# Mutating a nanobody against a DUF2845 protein

A lone tryptophan, on a strand among lysines and hydrophobic side chains, distinguished the site examined on the DUF2845 domain-containing protein of *Catenovulum sediminis*. All structures and binding effects were computed rather than measured.

Target sequence: MHLRLTFLFFLCFIPTSFAEGFRCKTGQFIKTGDTVKDVIAKCGKPDDKSFKYVEVVKRDKVKKLKQIIWIYKPGKFQFEQHLTIYNRKVTAIERGARIK

Starting nanobody (VHH): QVQLVESGGGLVQPGGSLRLSCAASRSLPFFWESGWYRQAPGKERESVASHFELLPAKYADSVKGRFTISRDNAKNTVYLQMNSLKPEDTAVYYCTTEDFLTFETSWGQGTQVTVSS

Backbone model:
């Protein structure tokens, strides 16, 4: 009776918060939580940069927060990688347009 | 906002050398790009050299091997060493900085470089 092995495998599955990440032209891997120094050392200067405003509600007041976006283009036929920078760290990585 | 003051321009003969300095009003943080632009009379301003910390400097093709950008962080100063100067290098040279975390850009007042016999 080997039912216990099935339960251990199921109970050992910890849903990971998949860190968003990508591999840049240098072959190095960037993930959320990396510092801006790490990103520069691994992948070099961003290919482009932008910003966006997001609205947050604090004490019933709407405030605009400026989010800095660093854009990397890993290679032809891959997707642009849009890195949200906050407090000198990568807080989010989103795919942008396919690179032609 | 950072204030930039250029110095070191002047008149020089072809084949000569000049060193331009760009003093910043405060230390330049790690995530700044420093650069030199030039503008000849009747021409558009063009990038000459740029440097982002930890990365190799980049140069316009017309100045590669003759010009070298560098910085001295202890003095808050960016340099442009210009060797083997040619008459076509005659221009007003501007120092620039760009903060990649705020997108703030600063420009110096410019310094005249004249290369003629």
């Amino acid at each position: 009776m080997h039912l216990r092995l099935t339960f251990l495998f199921f109970l050992c599955f910890i849903p990971t918060s998949f860190a968003e990440g990508f591999r840049c032209k240098t072959g190095q891997f960037i993930k959320t939580g990396d510092t801006v120094k790490d990103v520069i050392a691994k992948c070099g200067k961003p290919d482009d940069k932008s910003f966006k405003y997001v609205e947050v509600v604090k004490r019933d007041k709407v405030k605009k927060l400026k989010q800095i976006i660093w854009i990397y283009k890993p290679g032809k036929f891959q997707f642009e990688q849009h890195l949200t920078i906050y407090n000198r760290k990568v807080t989010a990585i989103e795919r942008g347009a396919r690179i032609k | 906002q950072v204030q930039l003051v250029e110095s070191g321009g002047g008149l020089v003969q072809p084949g000569g050398s000049l060193r331009l300095s760009c003093a910043a009003s405060r230390s330049l943080p790690f995530f700044w790009e420093s650069g030199w632009y030039r503008q000849a009379p009747g021409k558009e301003r063009e990038s000459v050299a740029s440097h982002f910390e930890l990365l190799p400097a980049k140069y316009a093709d017309s100045v590669k091997g003759r010009f070298t950008i560098s910085r001295d962080n202890a003095k808050n100063t960016v340099y442009l060493q210009m060797n083997s100067l040619k008459p076509e290098d005659t221009a007003v040279y501007y120092c620039t900085t760009e903060d990649f975390l705020t997108f703030e850009t600063s420009w110096g007042q410019g310094t005249q470089v004249t290369v003629s016999s």

Numbering ran sequentially along each chain, without an antibody scheme. In the starting model, the binder's CDR3 lay against that tryptophan, Trp70, while CDR1 and CDR2 met a target helix and loop. Binder Glu33 and Glu98 formed salt bridges with target Lys45 and Lys49, respectively. Each step was made from and compared with the current lead, initially the starting design.

## Step 1: F30W, L55I, L101Y and T102I

The combination of F30W, L55I, L101Y and T102I was disfavored by the calculation. Binder Phe30 had rested on target Lys37, Leu55 on Gly44 and Lys45, and Leu101 on Trp70 and Arg88, while Thr102 grazed Lys66. The new shapes may have fitted poorly, but the variant could not be placed reliably.

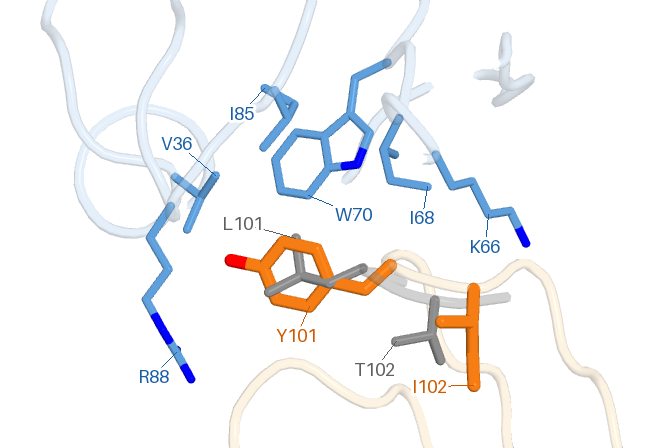
L101Y and T102I near target Lys66, Trp70 and Arg88, with old side chains gray, new ones orange and target residues blue. The close-ups each come from a single predicted structure, whose polar contacts are dashed; the discussion ignores those that don't recur across predictions.

## Step 2: F30I, F31V, F52L and E98Y

The calculation disfavored F30I, F31V, F52L and E98Y, and no dependable complex emerged. The mutations removed aromatic rings from around the target helix, including binder Phe31 against target Val36, Lys37 and Arg88. They also eliminated the charge paired with target Lys49. Either loss could have mattered.

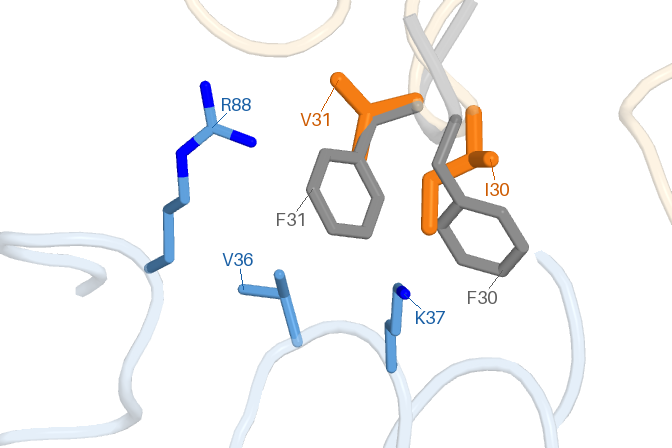
F31V and F30I, overlaid on the lead's pose, beside target Val36, Lys37 and Arg88.

## Step 3: F31I, F52D, F100D and L101H

Together, F31I, F52D, F100D and L101H were disfavored. Binder Phe100 had nestled among target Lys45, Pro46, Lys49 and Trp70, with a backbone hydrogen bond to Trp70. The variant's position was uncertain, but the aspartates plausibly gave up more in packing than they recovered from nearby lysines.

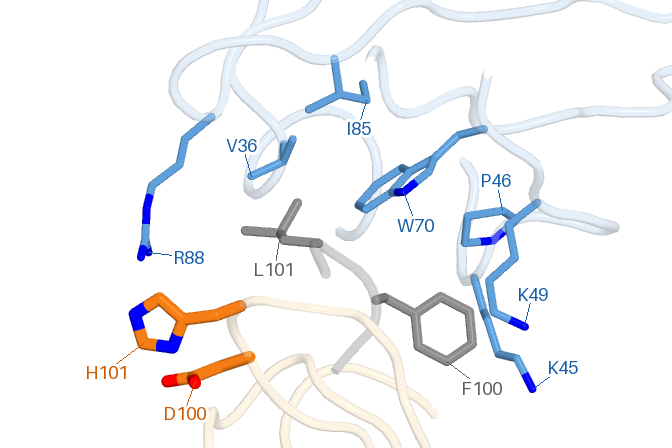
F100D and L101H, overlaid on the lead's pose, near target Lys49, Trp70 and Arg88.

## Step 4: F30L, F31L, F100S and F103E

A variant carrying F30L, F31L, F100S and F103E was also disfavored. In CDR3, Phe103 had covered target strand residues Lys49, Ser50, Phe51 and Ile68. Glutamate probably suited this partly hydrophobic patch poorly, although no trustworthy model was available and no mutation could be singled out.

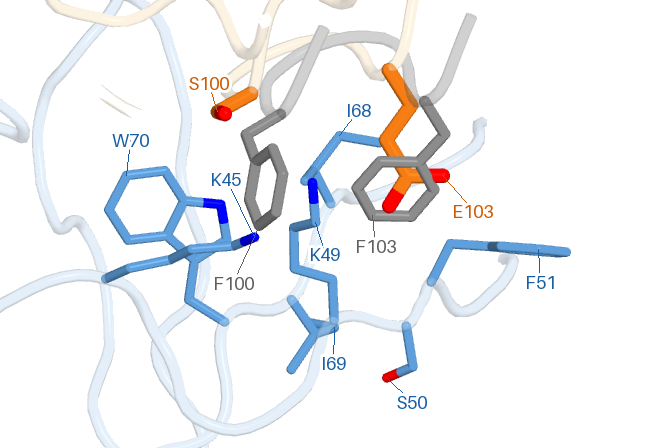
F103E and F100S with target Lys49, Phe51, Ile68 and Trp70.

## Step 5: F30L, F100L, F103A and T105R

F30L, F100L, F103A and T105R were disfavored as a set, so the starting design remained the current lead. Binder Thr105 had made no consistent contact, whereas each phenylalanine had lain against the target. Reduced hydrophobic surface was a possible cause, but the new contacts were unresolved.

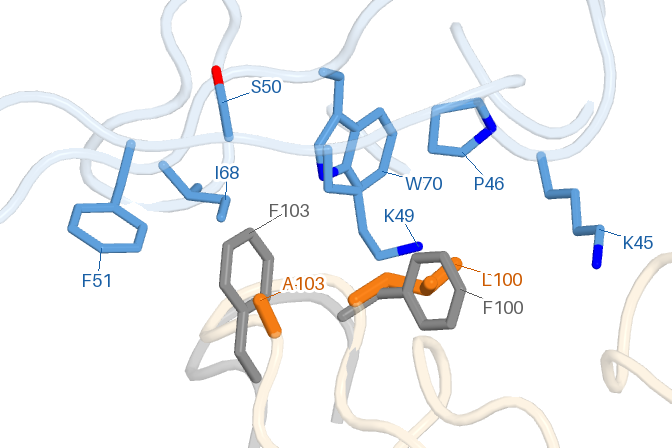
F100L and F103A beside target Pro46, Phe51, Ile68 and Trp70.

## Step 6: F31W

The single mutation F31W was strongly favored by the calculation and entered the current lead. In CDR1, Phe31 had touched target Val36, Lys37 and Arg88, whereas Trp31 lay against Arg88 alone. An indole ring can stack well on arginine's guanidinium group, which may have helped, but the narrower contacts did not themselves explain so large a gain.

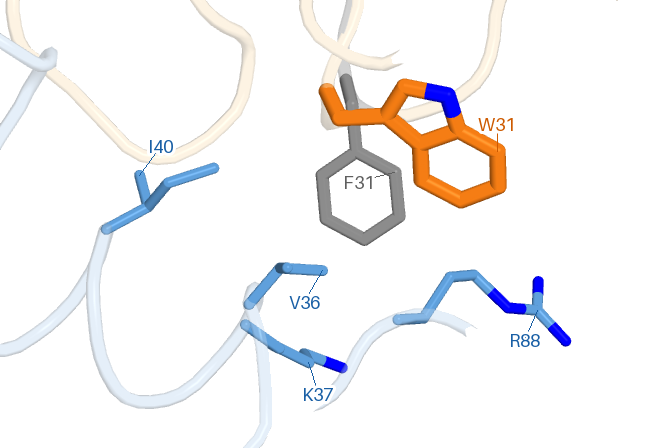
F31W with target Val36, Lys37, Ile40 and Arg88.

## Step 7: F100W and L101F

In CDR3, the pair F100W and L101F was strongly disfavored. Trp100 retained the earlier contacts and added target Asp48, while Phe101 reached beyond target Trp70 and Arg88 to Val36 and Ile85. Binder Glu98, however, stopped packing against target Lys49. The larger rings may have strained the loop's fit despite touching more of the target.

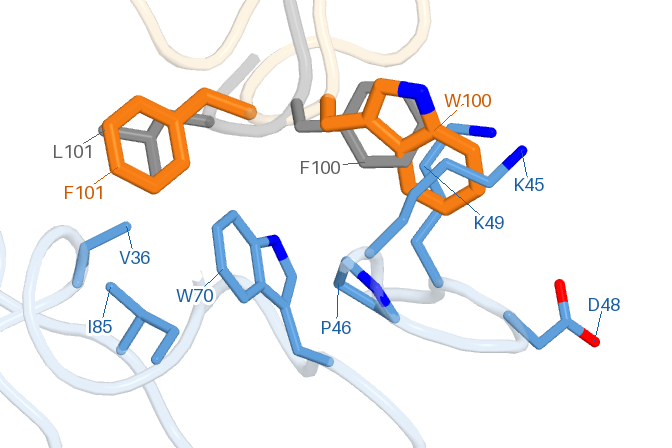
F100W and L101F among target Val36, Asp48, Lys49, Trp70 and Ile85.

## Step 8: L55D

On its own, L55D was strongly disfavored by the calculation. Leu55 of CDR2 had leaned on target Ile40, Gly44 and Lys45, and the aspartate variant had no convincing placement. This particular lead may have depended on the leucine's nonpolar contact to seat the loop.

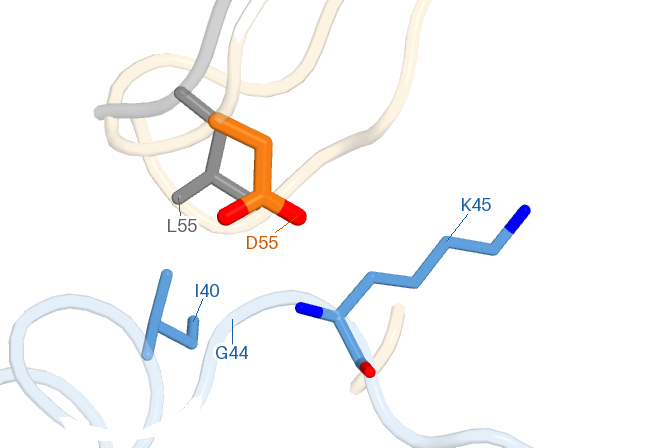
L55D, superimposed on the lead's pose, near target Ile40, Gly44 and Lys45.

## Step 9: F52I, L55S, L101P and F103I

Combining F52I, L55S, L101P and F103I gave a strongly disfavored variant whose orientation was undetermined. Binder Phe52 and Leu55 had both met target Lys45, and Leu101 and Phe103 had covered the target strands. Packing may have suffered in both regions, and proline could also have distorted CDR3.

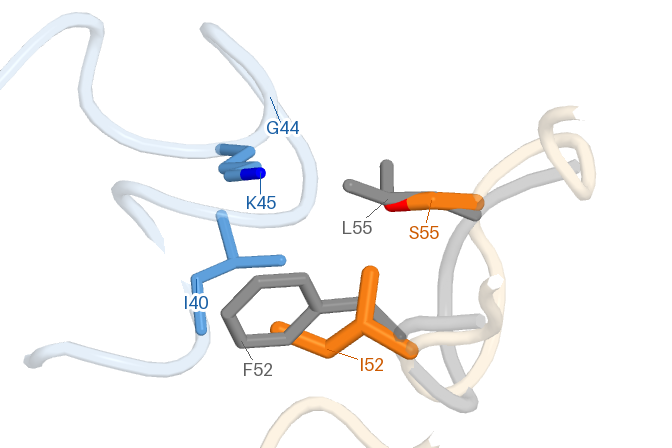
L55S and F52I, superimposed on the lead's pose, with target Ile40, Gly44 and Lys45.

## Step 10: L101M and F103R

L101M with F103R was heavily disfavored. Methionine replaced the branched leucine beside target Trp70 and Arg88, and arginine replaced the ring beside target Lys49 and Phe51. Repulsion from the lysine was a reasonable suspicion, but there was no reliable structure to check it against.

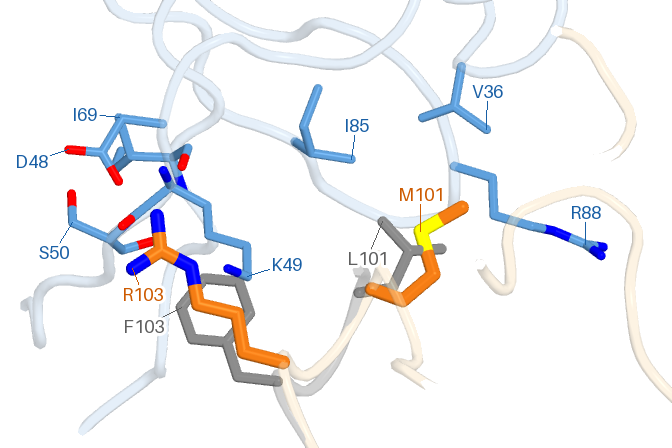
L101M and F103R, laid onto the lead's pose, near target Lys49, Ser50, Ile85 and Arg88.

## Step 11: L55V, F100L, L101I and F103L

The mutations L55V, F100L, L101I and F103L, all hydrophobic exchanges, were strongly disfavored. The original side chains had lined the target from Ile40 and Lys45 across to Trp70 and Phe51, and their replacements could not be located with confidence. Shape apparently mattered as well as hydrophobicity somewhere in this set.

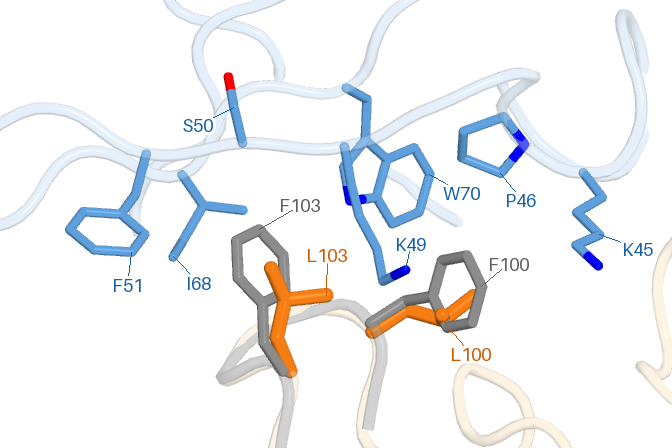
F103L and F100L, laid onto the lead's pose, beside target Lys49, Phe51, Ile68 and Trp70.

## Step 12: S34T and F103L

S34T and F103L together were favored by the calculation, and both were carried forward. Binder Leu103 covered target Lys49, Ser50, Phe51 and Ile68 as phenylalanine had, so this patch did not appear to require a ring. Binder position 34 made no persistent contact before or after, but Leu54 of CDR2 newly reached target Lys37. The loops may have settled differently, though neither mutation could be credited alone.

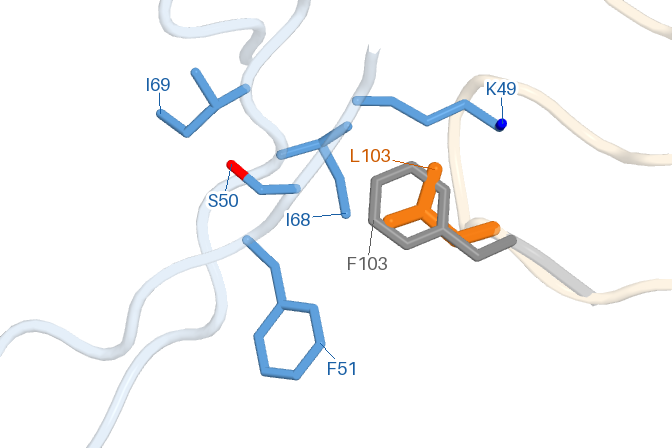
F103L with target Lys49, Ser50, Phe51 and Ile68.

## Step 13: F100Y

F100Y was essentially neutral and was not retained. Binder Tyr100 kept the contacts with target Pro46, Lys49 and Trp70, including the backbone hydrogen bond, but both it and binder Glu33 lost their packing against target Lys45. The hydroxyl seemed to be accommodated without benefit.

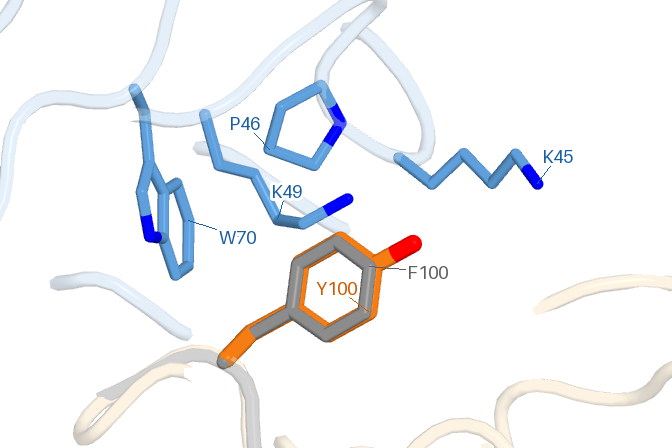
F100Y among target Lys45, Pro46, Lys49 and Trp70.

## Step 14: F30L, L55G, E98Q and F100M

Introduced together, F30L, L55G, E98Q and F100M were strongly disfavored, and no credible complex was obtained. The variant lacked the ring on the target helix, the leucine at target Gly44, the charge opposite Lys49 and the ring beside Trp70. Any of these losses could have contributed.

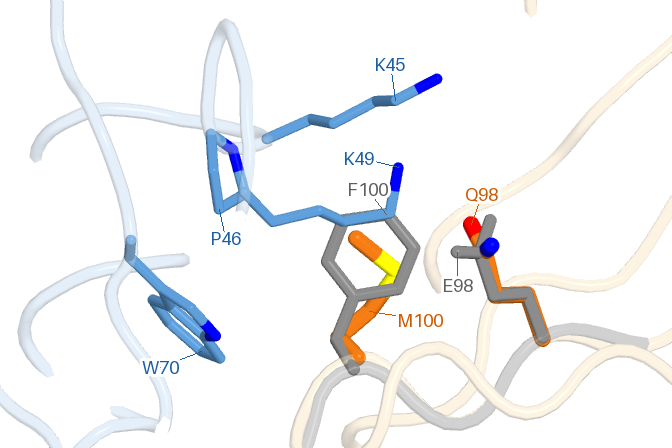
F100M and E98Q, overlaid on the lead's pose, near target Lys45, Pro46, Lys49 and Trp70.

## Step 15: F30I and L55D

The pairing of F30I and L55D was neither favored nor disfavored, and the current lead stood. Binder Ile30 kept target Lys37 and Ile40 but lost Val36. Asp55 gave up target Ile40, stayed against Gly44 and Lys45, and formed a hydrogen bond to the Lys45 backbone. Binder Trp31 gained target Val36, Lys37 and Trp70, while Leu54 left Lys37. The aspartate so costly in step 8 was thus tolerated, perhaps because F30I or the intervening S34T and F103L allowed different packing.

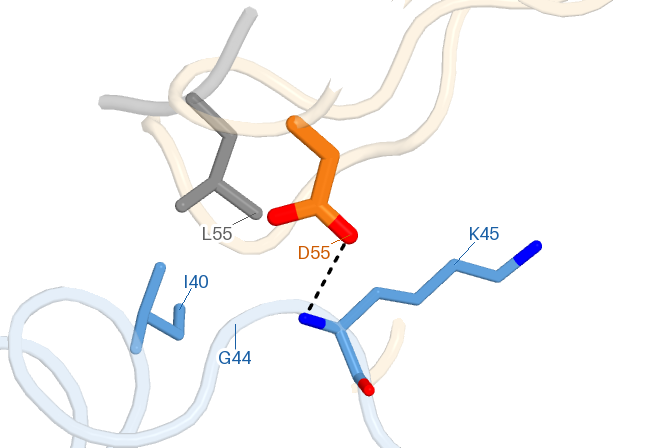
L55D beside target Ile40, Gly44 and Lys45.

## Step 16: F30I, E53S, L55D and T105I

The set F30I, E53S, L55D and T105I was favored by the calculation and adopted. Binder Ile30 again met target Lys37 and Ile40, and Asp55 touched Gly44 and bonded to the Lys45 backbone. Ser53 brushed target Ile40, where glutamate had made no lasting contact, and position 105 still made none. Binder Trp31, Phe52 and Leu101 gained target Trp70, Pro46 and Val36, respectively, while Leu54 left the helix. Comparison with step 15 implicated E53S, T105I or both, although their own contacts did not explain the gain.

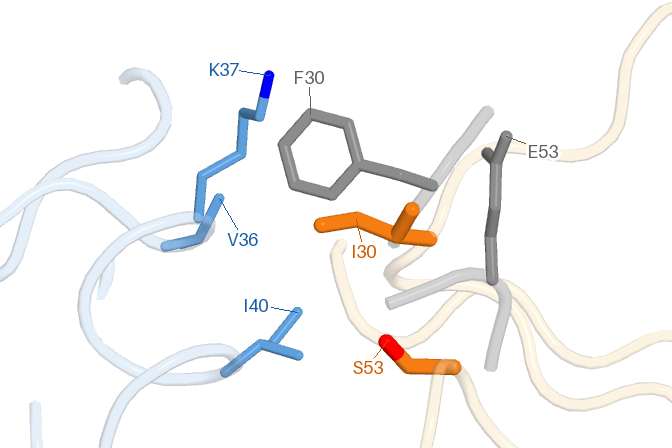
F30I and E53S with target Val36, Lys37 and Ile40.

## The final design

The best design came from step 16 and carried F30I, F31W, S34T, E53S, L55D, F103L and T105I. It was strongly favored over the start, with a confidently predicted interface.

Final sequence: QVQLVESGGGLVQPGGSLRLSCAASRSLPIWWETGWYRQAPGKERESVASHFSLDPAKYADSVKGRFTISRDNAKNTVYLQMNSLKPEDTAVYYCTTEDFLTLEISWGQGTQVTVSS

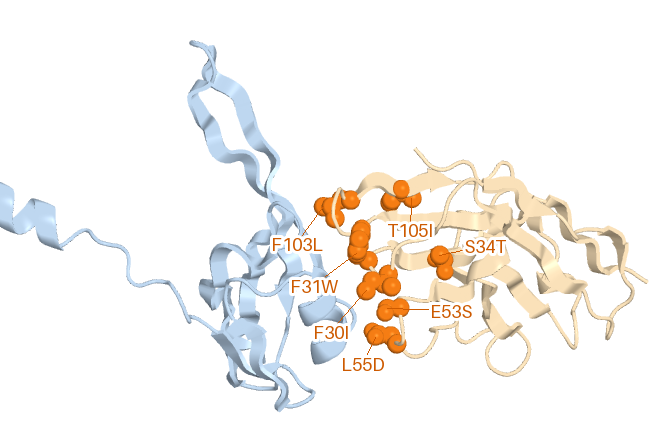
The final complex, with the target pale blue, the binder pale orange and side chains differing from the start as orange spheres.

## What the predictions favored

The predictions favored hydrophobic packing around target Trp70, bordered by acidic residues facing the target's lysines. Tryptophan at binder position 31, against target Arg88, gave the only gain traced to a single mutation. Position 100 accepted phenylalanine or tyrosine, and position 103 leucine or phenylalanine. Binder Phe52, Leu101 and the salt-bridging Glu98 were replaced only in disfavored combinations, so their individual importance remained an inference, and Glu33 was never varied. Isoleucine at 30 and aspartate at 55 were accepted together in the later background.

The calculations argued against enlarging binder positions 100 and 101 together, stripping several interface rings at once, or introducing Asp55 without its accompanying mutations. Every combination with a nonaromatic residue at 100 or a charge at 103 was also disfavored. The target appeared to reward side chains of fitting shape more than those that simply reached further.